# Mutations in a nanobody against an F-93 winged-helix domain-containing protein

The target is an F-93 winged-helix domain-containing protein from Halobacteria.

Target sequence: MALVDERKVQVLDYIHDNEPITGYDIASDKDNDIDYTQSYIYDVLGELEDEGMIEVADREPEGRKRVHYQLTENGRLLLEALDRIDP

Starting nanobody sequence: DVQLVESGGGSVQAGGSLRLSCAASGRTSGIFVYAWFRQAPGKEREFVVAINLIRDRTSYADSVKGRFTISVDNAKDTVYLQMNSLKPEDTAVYYCAAFRREGEDGSLVDYWGLGTQVTVSS

All structures and binding effects are predicted in silico, and none is measured.

## Round 1: I31V

On this prediction, I31V would leave binding about the same. Neither isoleucine nor the smaller valine keeps a consistent contact with the target from this CDR1 position, which probably explains the indifference. The starting design remains the parent sequence, the best design so far and the basis for the next mutation.

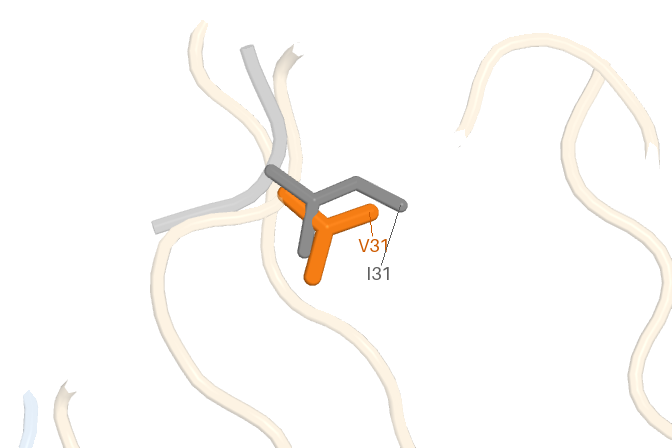
Binder mutation I31V, with the old side chain gray and the new one orange; target residues, blue in close-ups, are too distant to be drawn here. The close-ups each come from a single predicted structure, whose polar contacts are dashed; only those that persist from model to model count as bonds in the text.

## Round 2: R55H

With R55H in the binder's CDR2, predicted affinity holds. Arginine lies against target D83 and forms a salt bridge with it, whereas histidine offers a hydrogen bond. Binder V33 also gains contact with target A81. One polar partner for D83 appears able to replace another, but without an advantage the parent sequence keeps R55.

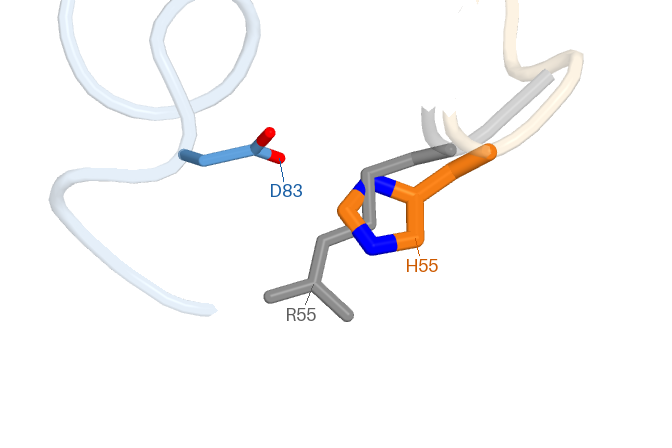
Binder mutation R55H beside target D83.

## Round 3: V33A

Modelled binding by the V33A variant trails that of the parent sequence. Valine in CDR1 rests against target L82, while alanine only grazes target A81. Removing the valine's methyl groups likely leaves this hydrophobic patch less well covered, and V33 stays.

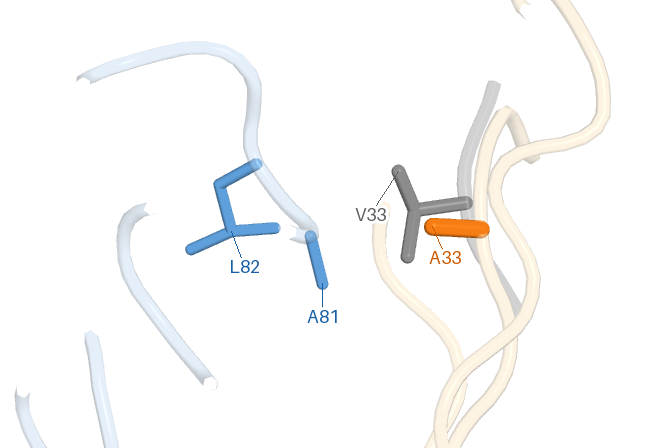
Binder mutation V33A with target A81 and L82.

## Round 4: A50Y and D110S

The A50Y/D110S variant is expected to bind more tightly than the parent sequence. In CDR2, alanine scarcely reaches target A81, but tyrosine lies against target E80 and A81 and hydrogen-bonds to E80. In CDR3, serine preserves the aspartate's hydrogen bond to the backbone of target V4, with less packing. Binder V33 shifts from target L82 to A81, and binder F47 gains contact with target L78.

Tyrosine plausibly fills unused space, although the contributions of the two mutations cannot be separated. Both enter the parent sequence.

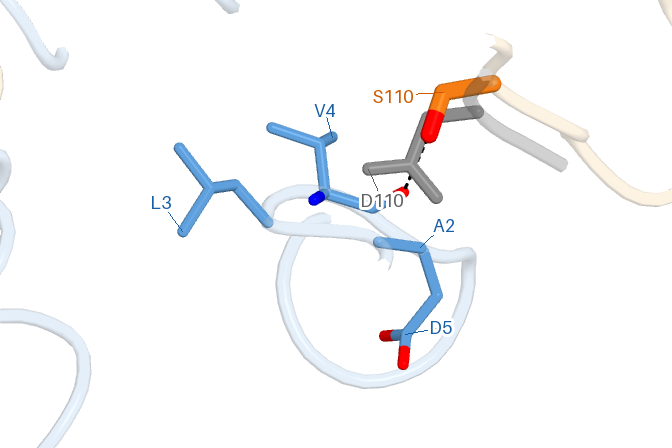
Binder mutation D110S with target A2, L3, V4 and D5.

## Round 5: Y50D

The prediction is that Y50D would make binding much weaker. The variant cannot be placed reliably on the target, so its contacts are unknown. Aspartate removes the CDR2 ring that covers target E80 and A81 and would bring a negative charge near E80, a likely source of repulsion. Y50 is retained.

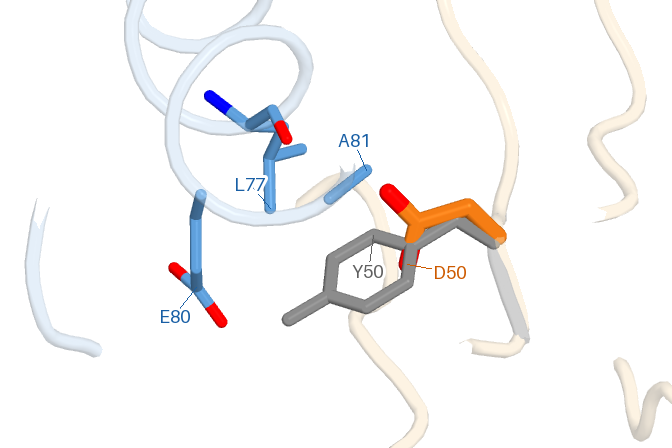
Binder mutation Y50D, laid onto the earlier design's pose, with target L77, E80 and A81.

## Round 6: L108I

When L108I goes into the binder's CDR3, computed affinity rises. Isoleucine keeps the leucine's backbone hydrogen bond to target E6 and its contact with target L82. It adds a main-chain-to-main-chain hydrogen bond with E6 and reaches target V9. Binder R101 loses its salt bridge to E6, but moves clear of the positive target R84 and hydrogen-bonds to the L82 backbone. Binder S107 and W112 gain contacts with target E6 and M1, respectively.

Branching closer to the backbone may seat the whole loop more snugly. L108I is carried forward.

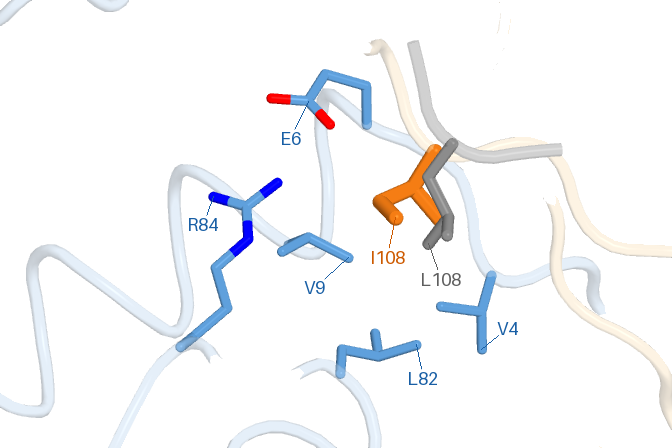
Binder mutation L108I among target V4, E6, V9, L82 and R84.

## Round 7: S110R

Predicted binding by the S110R variant falls far behind that of the parent sequence. Arginine still touches target V4 and forms a salt bridge with target E51, but it gives up the hydrogen bond to the V4 backbone and approaches the positive target K8. Elsewhere in CDR3, R101 loses its bond to target L82, and S107 its contact with target E6. The salt bridge apparently cannot offset these changes, and S110 stays.

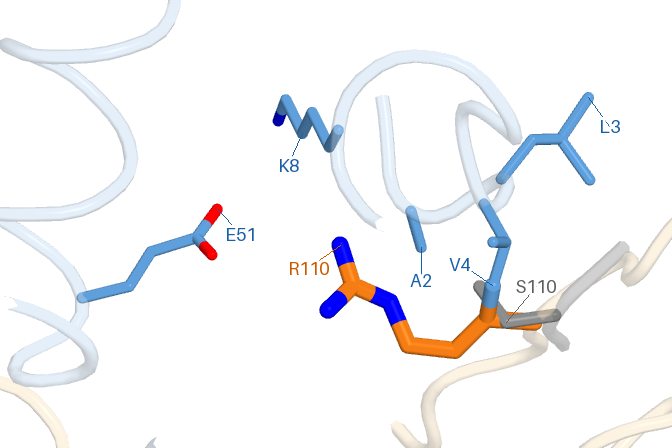
Binder mutation S110R with target A2, L3, V4, K8 and E51.

## Round 8: I108E and S110F

As modelled, the I108E/S110F variant should bind far less tightly than the parent sequence. Glutamate pairs with target R84 but loses the isoleucine's backbone bonds to target E6 and hydrophobic contacts with V9 and L82. Phenylalanine leans on target L3 and V4 without the serine's hydrogen bond. Binder W112 gains target A2, while binder F47, F99 and R101 lose interactions with target L78, V4 and L82, respectively.

CDR3 seems to lose its anchoring, though neither mutation can be blamed alone. Both are discarded.

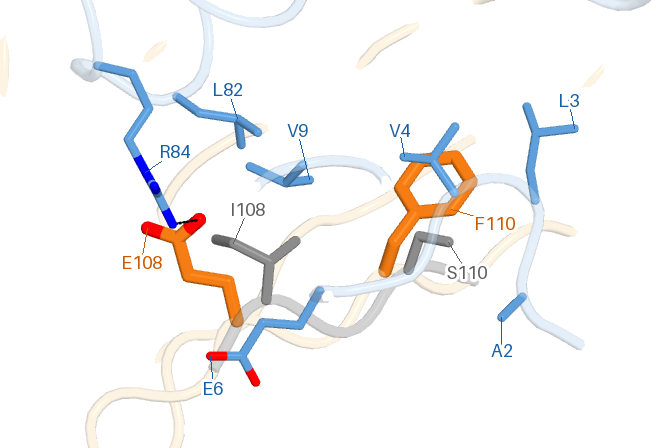
Binder mutations I108E and S110F with target residues including L3, V4, E6, V9, L82 and R84.

## Round 9: G106L

By this calculation, G106L would make little difference to binding. Glycine at this CDR3 position only brushes target E6, and leucine does no more. The added hydrophobic bulk apparently finds no surface to cover, and the parent sequence is unchanged.

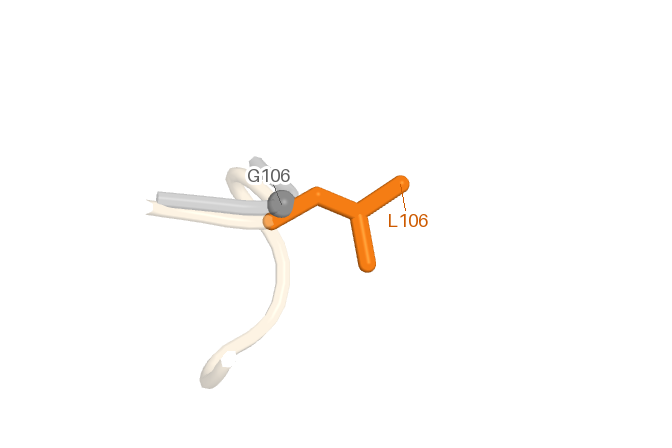
Binder mutation G106L, with no target residue near enough to be drawn.

## Round 10: V33L

Putting V33L into the binder's CDR1 lowers predicted affinity. Leucine keeps the valine's contact with target A81 and extends to target L82. However, binder R101 loses its hydrogen bond to the L82 backbone and sits near the like-charged target R84. Together with V33A, this suggests a narrow size preference, with alanine covering too little and leucine disturbing a neighbour. V33 is kept.

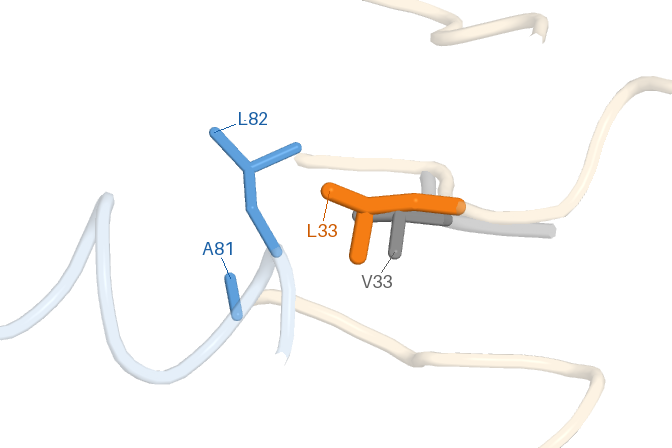
Binder mutation V33L with target A81 and L82.

## Round 11: V33M and N52R

Computed binding by the V33M/N52R variant lags far behind that of the parent sequence, and no dependable bound arrangement emerges. In the parent sequence, V33 in CDR1 touches target A81, while N52 in CDR2 hydrogen-bonds to the A81 backbone and to target D83. Longer side chains might crowd this shared site, but their individual effects are unresolved. Neither is adopted.

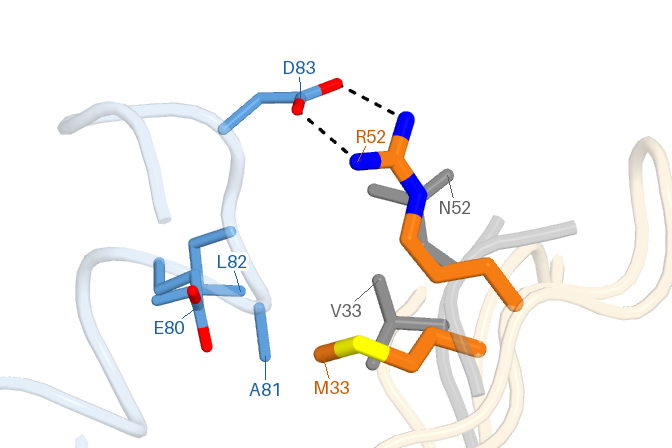
Binder mutations V33M and N52R with target E80, A81, L82 and D83.

## Round 12: F99M

The F99M variant is expected to bind less tightly than the parent sequence. Phenylalanine in CDR3 spans target V4, L78 and L82, linking the N-terminal segment to a helix. Methionine retains the leucines but misses V4, and binder W112 loses contact with target M1. A broad, rigid ring probably covers this hydrophobic surface better than a flexible chain, and F99 stays.

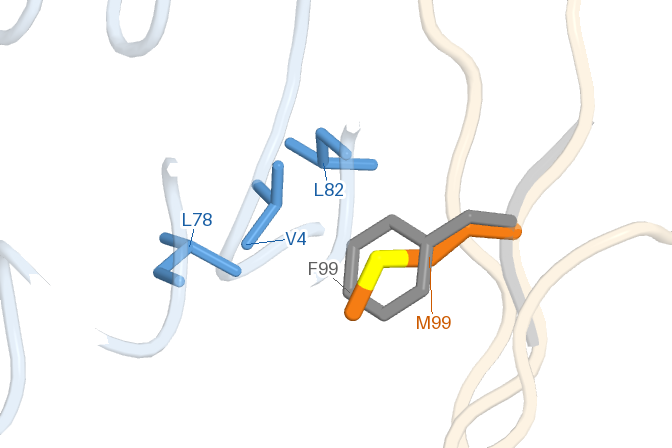
Binder mutation F99M with target V4, L78 and L82.

## Round 13: Y50R and S110G

On this prediction, Y50R with S110G would weaken binding greatly. The modelled complex is too uncertain to assign contacts. Arginine replaces the CDR2 ring lying on target E80 and A81, while glycine may loosen CDR3 where serine bonds to the backbone of target V4. Any attraction between arginine and E80 seems insufficient in this combination, and both mutations are dropped.

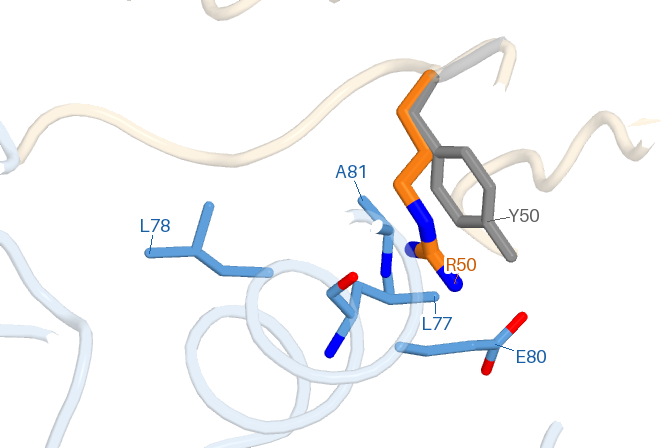
Binder mutation Y50R, laid onto the earlier design's pose, with target L77, L78, E80 and A81.

## Round 14: Y50H

With Y50H in the binder, predicted affinity falls sharply. Histidine still lies against target E80 and A81 but lacks the tyrosine's hydrogen bond to E80. Binder F47 loses target L78, and binder R101 gives up its bond to target L82 and nears target R84. A ring alone appears insufficient, which suggests that tyrosine's reach and hydroxyl matter. Y50 remains.

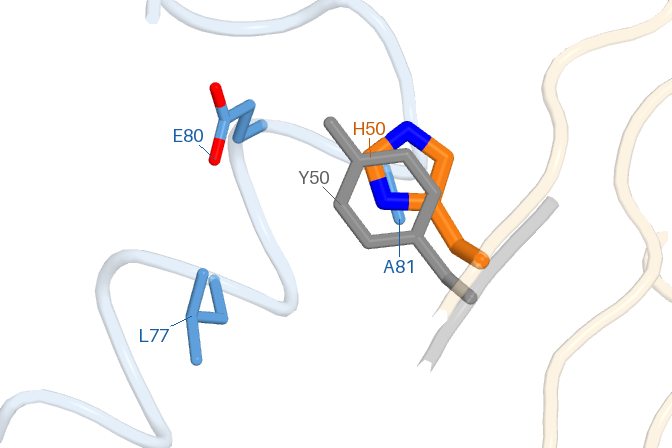
Binder mutation Y50H with target L77, E80 and A81.

## Round 15: S59G

Modelled binding by the S59G variant surpasses that of the parent sequence. Serine and glycine both make only glancing contact with target L77 and E80 from CDR2, so local contacts do not explain the gain. Binder framework residue D62 acquires a backbone hydrogen bond to target E73, perhaps because glycine lets the adjoining chain adjust. S59G joins the parent sequence.

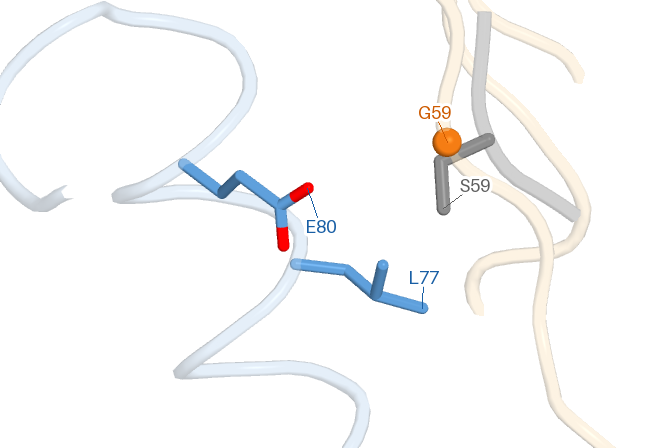
Binder mutation S59G with target L77 and E80.

## Round 16: N52D

The N52D variant is predicted to bind less tightly than the parent sequence. Asparagine in CDR2 hydrogen-bonds to target D83 and the backbone of target A81, whereas aspartate only skims A81. Binder R101 also comes close to target R84. Aspartate is similar in size but cannot donate these bonds and may be repelled by D83, which likely accounts for the loss. N52 is retained.

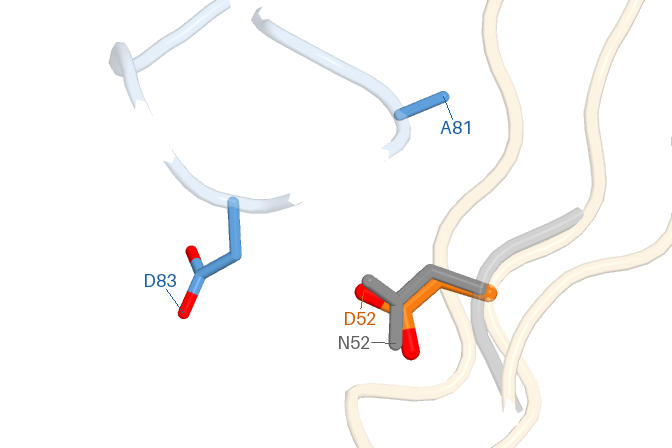
Binder mutation N52D with target A81 and D83.

## Round 17: Y50N

According to the prediction, Y50N would make binding much weaker. The variant has no trustworthy placement on the target. Asparagine is probably too short to reproduce tyrosine's hydrogen bond to target E80 and its coverage of E80 and A81. Because asparagine is neutral, the result suggests that charge is not the only difficulty with Y50D, and that short polar groups suit this site poorly. Y50 stays.

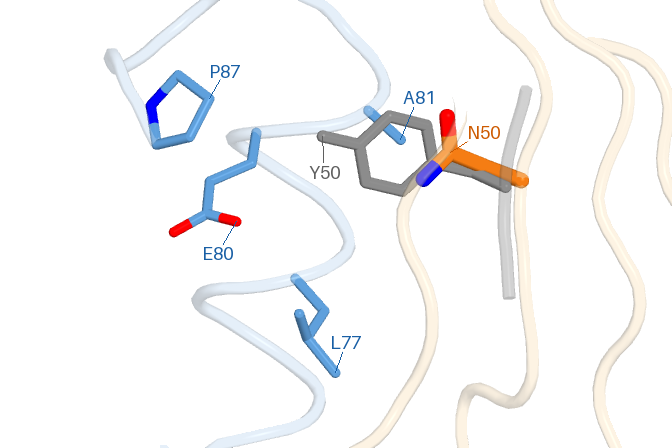
Binder mutation Y50N, laid onto the earlier design's pose, with target L77, E80, A81 and P87.

## The design with A50Y, S59G, L108I and D110S

The best design overall carries A50Y, S59G, L108I and D110S. Its predicted binding is far better than that of the starting nanobody, and its interface is modelled with confidence.

Final sequence: DVQLVESGGGSVQAGGSLRLSCAASGRTSGIFVYAWFRQAPGKEREFVVYINLIRDRTGYADSVKGRFTISVDNAKDTVYLQMNSLKPEDTAVYYCAAFRREGEDGSIVSYWGLGTQVTVSS

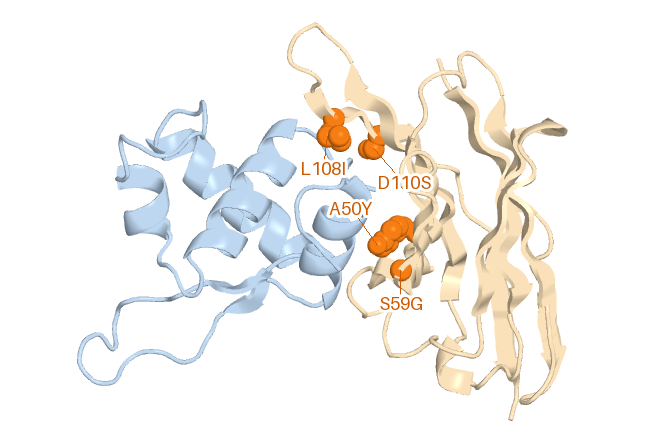
The whole final complex, with the target pale blue, the binder pale orange and the side chains that differ from the start as orange spheres.

The predictions favor a binder that covers the hydrophobic surface formed by target V4, V9, L78 and L82 and hydrogen-bonds to the backbone around it. In CDR3, this means phenylalanine at 99, isoleucine at 108 and a small residue such as serine at 110 that preserves the bond to target V4. Binder framework residues F47, against target N74, L77 and L78, and W112, against target L3 and V4, extend the interface, although neither is tested by mutation.

Along target E80 to D83, the predictions favor tyrosine at binder position 50, a compact hydrogen-bond donor such as asparagine at 52, and a valine-sized side chain at 33. Glycine is preferred to serine at 59, apparently indirectly. Binder positions 31, 55 and 106 tolerate the replacements tried without benefit.

The changes to avoid in the binder are shorter polar residues at 50, acidic groups facing target E80 or D83, a smaller or larger side chain at 33, and methionine at 99. New salt bridges from 108 or 110 are also disfavored in these predictions when they come at the expense of backbone hydrogen bonds and close packing.